# A nanobody against the helices and loops of PrtN

A lone tryptophan sits near the C-terminus of the pyocin activator protein PrtN from Moraxellaceae, in a site built from helices and neighboring loops. What should a nanobody offer this surface? All the complexes described here are computer models, and every outcome is a prediction drawn from them, not a measurement.

Target sequence: MNSLNSEFTLYSMLTMRYQAPVVQLEIILKDYFPHMNKQSANKRASRQDLPFPVFKSDNSQKSPYLVDLKEFSIYLYKQSQISAKDWRSLHE

Starting nanobody: QVQLVETGGGLVQPGGSLRLSCTASGFPVILFSMHWVRQAPGKGLEWLSSIPLLQDVTSYADSVKGRFTISRDNAKNTLYLQMNSLQPDDTAVYFCARVTIFDGKRYVDYWGQGTQVTVSS

Structure prediction before any mutation:
Amino acid sequence: MNSLNSEFTLYSMLTMRYQAPVVQLEIILKDYFPHMNKQSANKRASRQDLPFPVFKSDNSQKSPYLVDLKEFSIYLYKQSQISAKDWRSLHE
Amino acid sequence: QVQLVETGGGLVQPGGSLRLSCTASGFPVILFSMHWVRQAPGKGLEWLSSIPLLQDVTSYADSVKGRFTISRDNAKNTLYLQMNSLQPDDTAVYFCARVTIFDGKRYVDYWGQGTQVTVSS
């Protein structure tokens, strides 16, 4: 399976899971990064400093950040290609 | 609610085999990197094996390569560790873990409670 097929498969599973092509950042954080503090994540989102792109539907400060699941699938696929046997960061 | 429950541990003689199961609820195992880790009495955590999201490209620590096999069953949302040729130094509590990478760091998102494996005559 090449990388394009794997990314498409991941995108399809994500859109089926969320029933939408775009999902609020808060939901992605709850489901995939439960270790991340919401305030810290919003601060990083406002600086465009998250490792995947986020956006708002308008310029209101109260609008939630949104995640395009196509872009998120690309990010997740790239992370999955990093060797999982490097456990040293968990043994510090 | 996310939960990981390990089963299949027990007492086995040297040279024997066991298959551990880790049943997940609250998330689909195929969408996450899943790992097996063990902790022997009085020792730190030792990583054993992993299976990445979507793919069956498995990885093993040298200490278990050729004896242990990680796999998963999407229909049952379950991760497996087949352990063969067990020896007394394989005695440990075995945990499954969901691991993510964020900002180049690895995080253990969730652990199971573990299942005891004891290899003794």

Residues are numbered sequentially along each chain, not by an antibody scheme, and edits always belong to the binder.

## Where CDR1 and CDR3 meet the target

What do larger aromatic side chains do in L31F+Y107W? Predicted binding is essentially unchanged. In CDR1, Leu31 touches target Met13, while Phe31 also reaches Leu10, Leu14 and Tyr32. In CDR3, either ring at 107 rests against target His35. More contact brings no net gain, so the starting design remains the current lead.

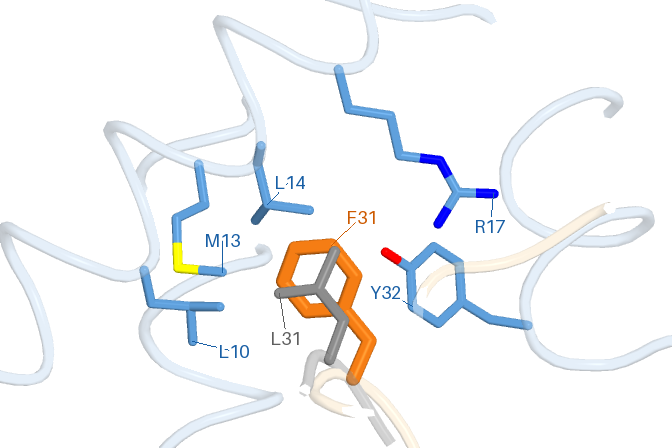
L31F, with the old side chain gray, the new one orange, and target Leu10, Met13, Leu14 and Tyr32 blue. Dashes in these pictures mark polar contacts in a single prediction; the text counts only contacts that most of the models share.

How does CDR3 respond to D103R+Y107M? Predicted binding is greatly reduced, and no reliable complex emerges. In the lead, Asp103 forms a salt bridge with target Arg44. An arginine there could turn attraction into repulsion, though removing the ring beside target His35 may also matter.

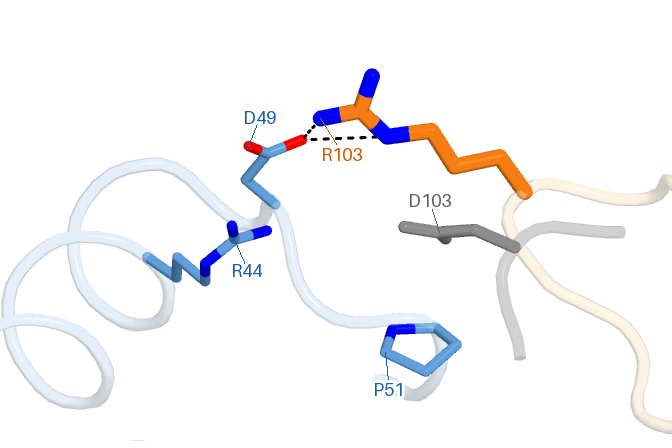
D103R beside target Arg44, Asp49 and Pro51.

## Along the C-terminal helix

What if two serines grow, as in S33D+S50W? The variant outperforms the lead in silico, and both edits are kept. In CDR1, Ser33 has no stable partner, whereas Asp33 hydrogen-bonds to target Ser83. In CDR2, Ser50 only grazes target Ala84, whereas Trp50 covers Ser83, Ala84 and Trp87. The polar bond, the broad ring or both could be responsible.

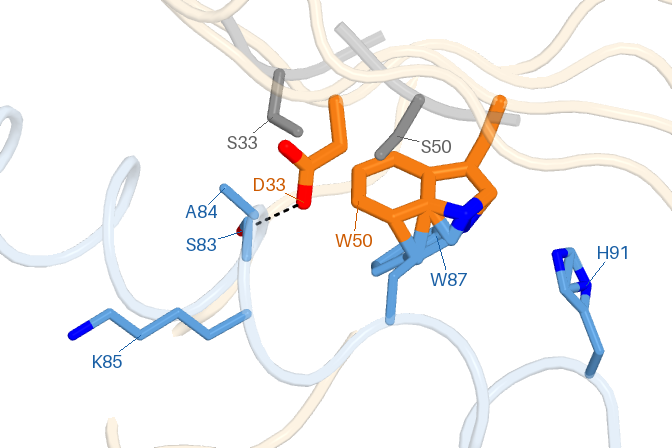
S33D+S50W with target Ser83, Ala84, Trp87 and His91.

What comes of W50S+T100S? Predicted binding is reduced. Ser50 merely brushes target Trp87, and shortening CDR3's Thr100 trades packing against target Phe33 and His35 for glancing contacts with Tyr32 and His35. Both edits give up nonpolar surface, a plausible cost, and neither is kept.

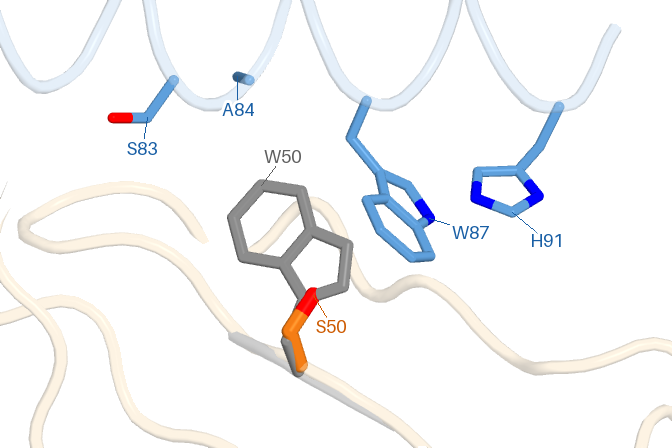
W50S facing target Ser83, Ala84, Trp87 and His91.

Does moving a side-chain branch matter, as in I101L? This single CDR3 edit is predicted to improve binding and joins the lead. Ile101 lies against target Ser83, while Leu101 only skims Tyr75, Gln79 and Ile82. Binder Leu54 also picks up target Leu76, but the contacts do not clearly explain the gain.

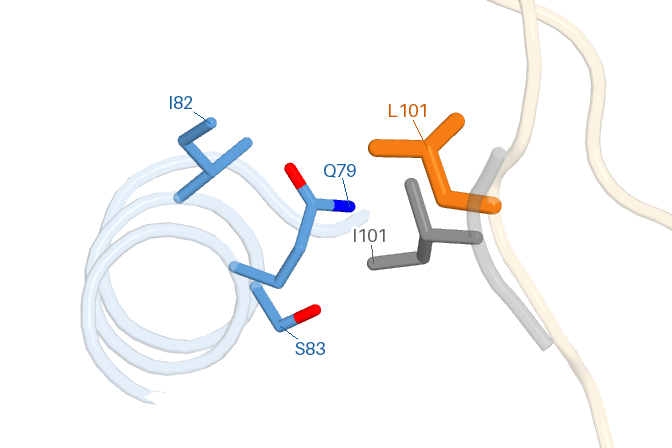
I101L near target Gln79, Ile82 and Ser83.

How about L31V+Q55R? Predicted binding stays about level, so the lead stands. Val31 retains leucine's contacts with target Met13 and Tyr32. In CDR2, Arg55 preserves glutamine's hydrogen bond to target Ser80 and also touches Gln81. Each replacement seems able to do its predecessor's job.

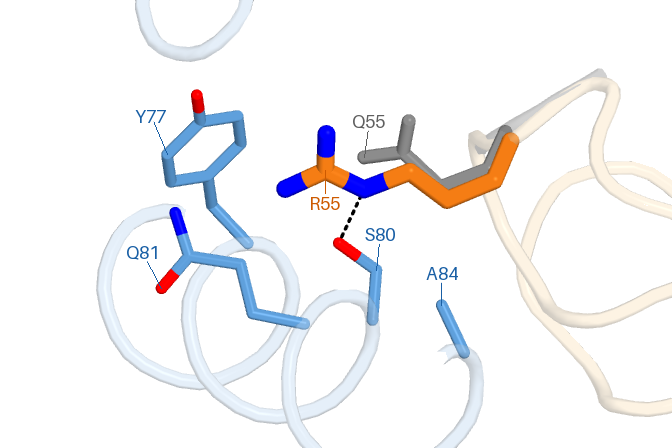
Q55R among target Tyr77, Ser80, Gln81 and Ala84.

## The nonpolar side chains of the CDRs

What happens when bulk shifts along CDR3 with L101W+F102V? The variant is far inferior by the score and cannot be placed with confidence. The lead's Phe102 nestles among target Phe33, Met36, Arg44 and Pro51, which valine is probably too short to span. Tryptophan might also crowd the helix that Leu101 skims.

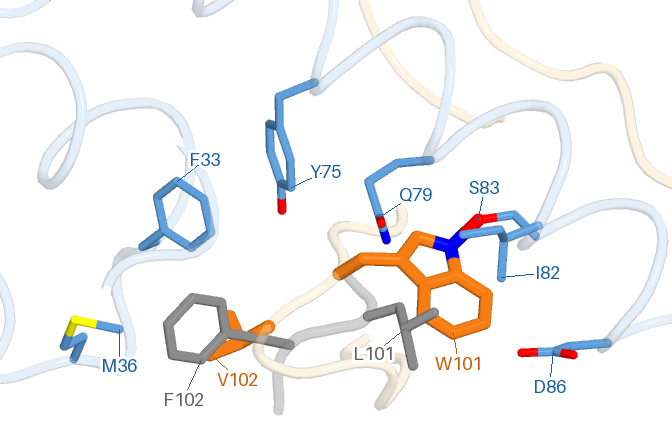
L101W+F102V with target Phe33, Met36, Tyr75, Gln79 and Ile82.

And L101W+V108I, which leaves the phenylalanine in place? Predicted binding again falls sharply. Trp101 meets target Gln79, but Ile108 lacks the backbone hydrogen bond that Val108 makes to target His35, and binder Leu54 leaves target Leu76. Trp101 is the shared suspect in these two trials, although neither isolates it.

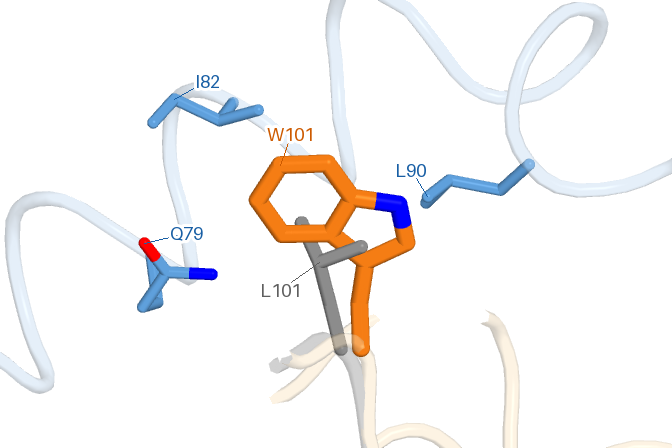
L101W next to target Gln79, Ile82 and Leu90.

What follows from L54V+R106N? The pair is predicted to impair binding severely, leaving no trustworthy arrangement to inspect. In the lead, CDR2's Leu54 spans target Leu10, Leu76 and Ser80, and CDR3's Arg106 leans on target Leu90. Shorter side chains may fail to reach these helical surfaces.

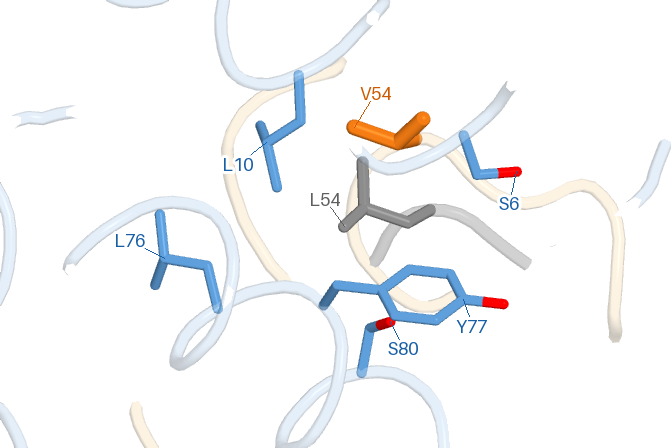
L54V amid target Leu10, Leu76, Tyr77 and Ser80.

What do two valines do in L31V+P52V? Predicted binding is improved, and this becomes the current lead. Val31 keeps target Tyr32 and exchanges Met13 for Leu76, while binder Pro28 takes up target Met13. In CDR2, Val52 adds target Ser80 to proline's contacts with Ser83 and Ala84, and binder Gln55 gains a hydrogen bond to the backbone of Ser80. Since L31V made little difference alongside Q55R, P52V is the likelier contributor, but it is not tested alone.

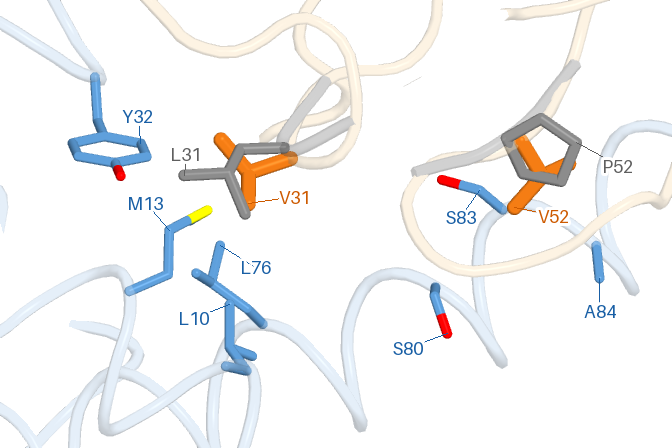
L31V+P52V with target Met13, Tyr32, Leu76, Ser80, Ser83 and Ala84.

How does CDR2 take W50L+V52D? It underperforms badly in silico, with no dependable pose. Leucine replaces the ring that now lies against target Trp87 and His91. Aspartate brings a charge where Val52 fits against target Ser80, Ser83 and Ala84, and burying a carboxylate there is probably costly.

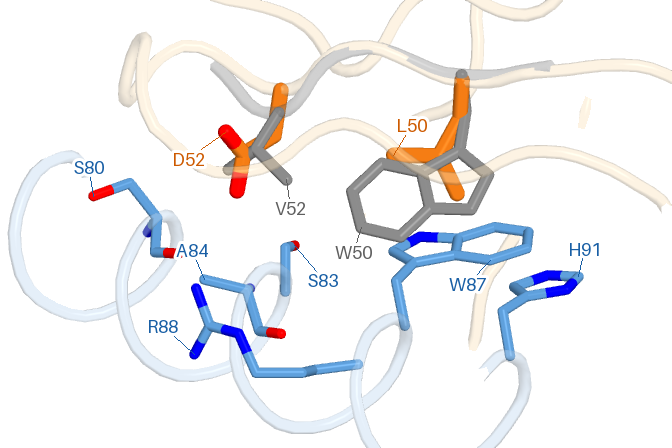
W50L+V52D laid onto the earlier design's pose, near target Ser80, Ser83, Ala84, Trp87 and His91.

## Charged contacts and the helix face

What about P28E+R106S, which makes the binder more negative? Predicted binding is much reduced, and the nanobody shifts on the target. Glu28 in CDR1 still touches target Met13, as proline does. Ser106, however, loses arginine's salt bridge to target Asp86 and its packing along Trp87 and Leu90, which makes it the more visible suspect.

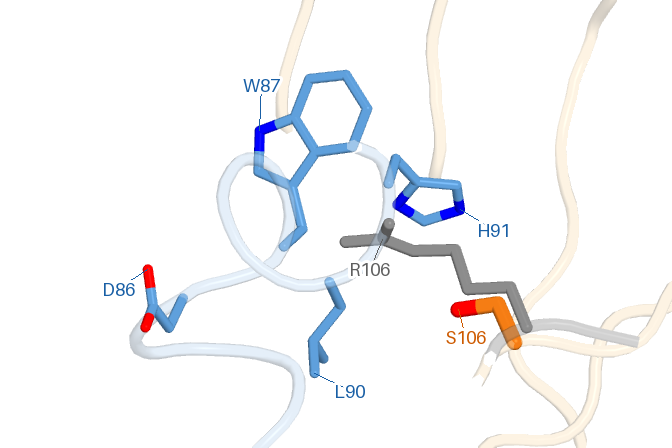
R106S opposite target Asp86, Trp87, Leu90 and His91.

Suppose the aromatic group sits one place earlier, as in R106W+Y107S? The result is far inferior by the score, and its placement is uncertain. Trp106 offers surface but cannot form a salt bridge with target Asp86, and Ser107 lacks the ring that meets target His35. Either loss could account for the drop.

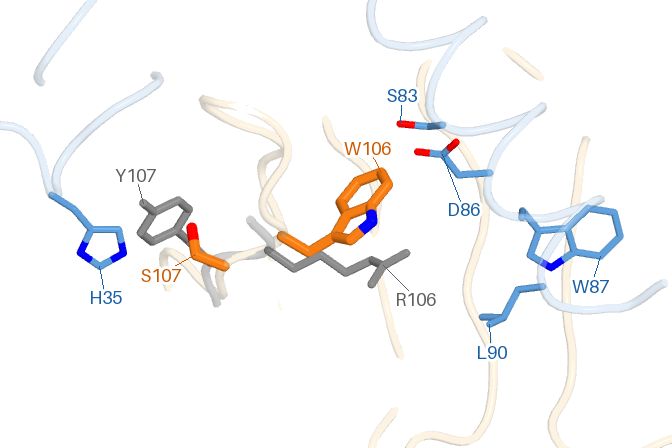
R106W+Y107S with target His35, Asp86, Trp87 and Leu90.

What if two CDR3 charges become amides, in R98N+D109N? This is predicted to impair binding strongly. Asn109 keeps aspartate's contact with target Pro34, but Asn98 loses arginine's hydrogen bond to the backbone of target Asp31, probably for lack of reach. Binder Thr100 gains a bond to the backbone of target Tyr32 while slipping off His35.

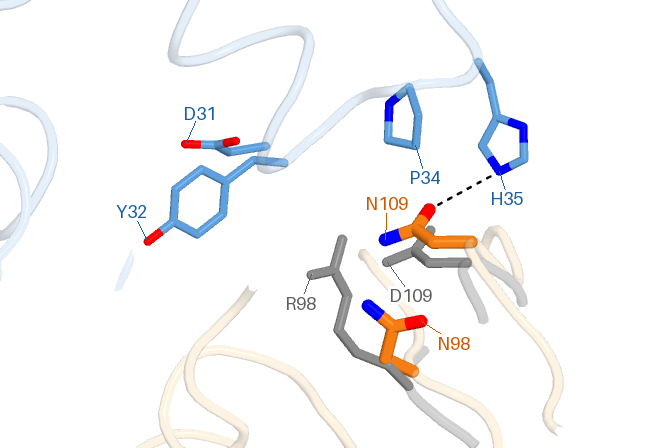
R98N+D109N alongside target Asp31, Tyr32, Pro34 and His35.

What does V52A do on its own? Predicted binding is greatly reduced. Valine sits against target Ser80, Ser83 and Ala84, whereas alanine hardly reaches the latter two, and binder Gln55 loses its bond to the target backbone. With only one edit, the drop belongs to position 52, which apparently needs enough bulk to fill the space against the helix.

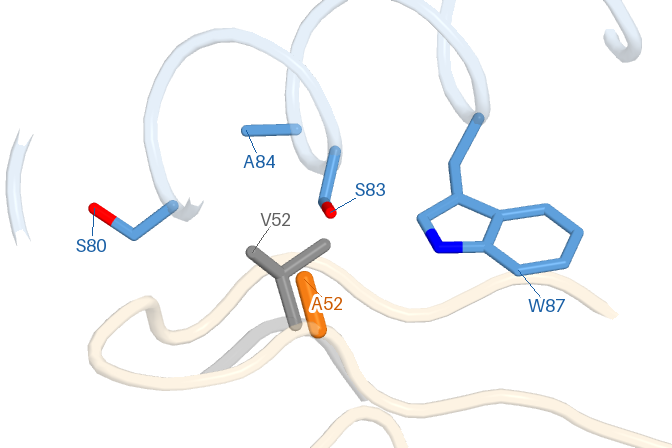
V52A by target Ser80, Ser83, Ala84 and Trp87.

How do rings fare in place of charges, in R98H+D103W? The variant underperforms by a wide margin in silico and yields no convincing complex. The edits replace both the arginine that bonds to target Asp31 and the aspartate that pairs with target Arg44, so their effects cannot be separated.

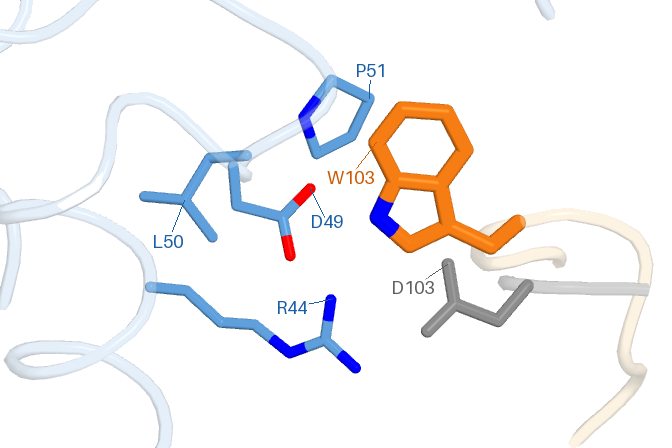
D103W near target Arg44, Asp49, Leu50 and Pro51.

## The whole interface

The best design carries L31V+S33D+S50W+P52V+I101L. Its predicted binding is far better than that of the starting nanobody, and its interface is modeled with confidence.

Its sequence: QVQLVETGGGLVQPGGSLRLSCTASGFPVIVFDMHWVRQAPGKGLEWLSWIVLLQDVTSYADSVKGRFTISRDNAKNTLYLQMNSLQPDDTAVYFCARVTLFDGKRYVDYWGQGTQVTVSS

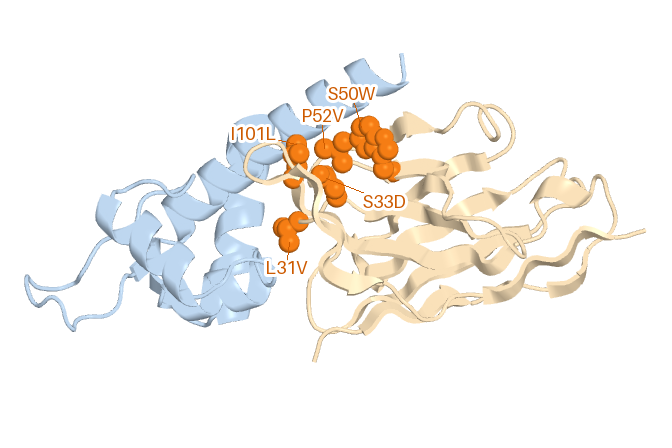
The final complex, with the target pale blue, the binder pale orange and side chains that differ from the start as orange spheres.

So what does this target want? Along its C-terminal helix, the predictions favor a broad aromatic at binder position 50 against target Trp87, together with a hydrogen-bonding aspartate at 33. The clearest evidence, from single edits, favors valine over alanine at 52 and leucine over isoleucine at 101. Position 31 seems to accept several nonpolar side chains, and 55 either glutamine or arginine.

Paired edits suggest keeping binder Leu54, Phe102 and Tyr107 for packing, along with three polar anchors: Arg98 to the backbone of target Asp31, Asp103 to target Arg44, and Arg106 to target Asp86. The predictions disfavor designs that remove or reverse those charges, put tryptophan at 101, shrink the ring at 50, or place a tiny or acidic side chain at 52.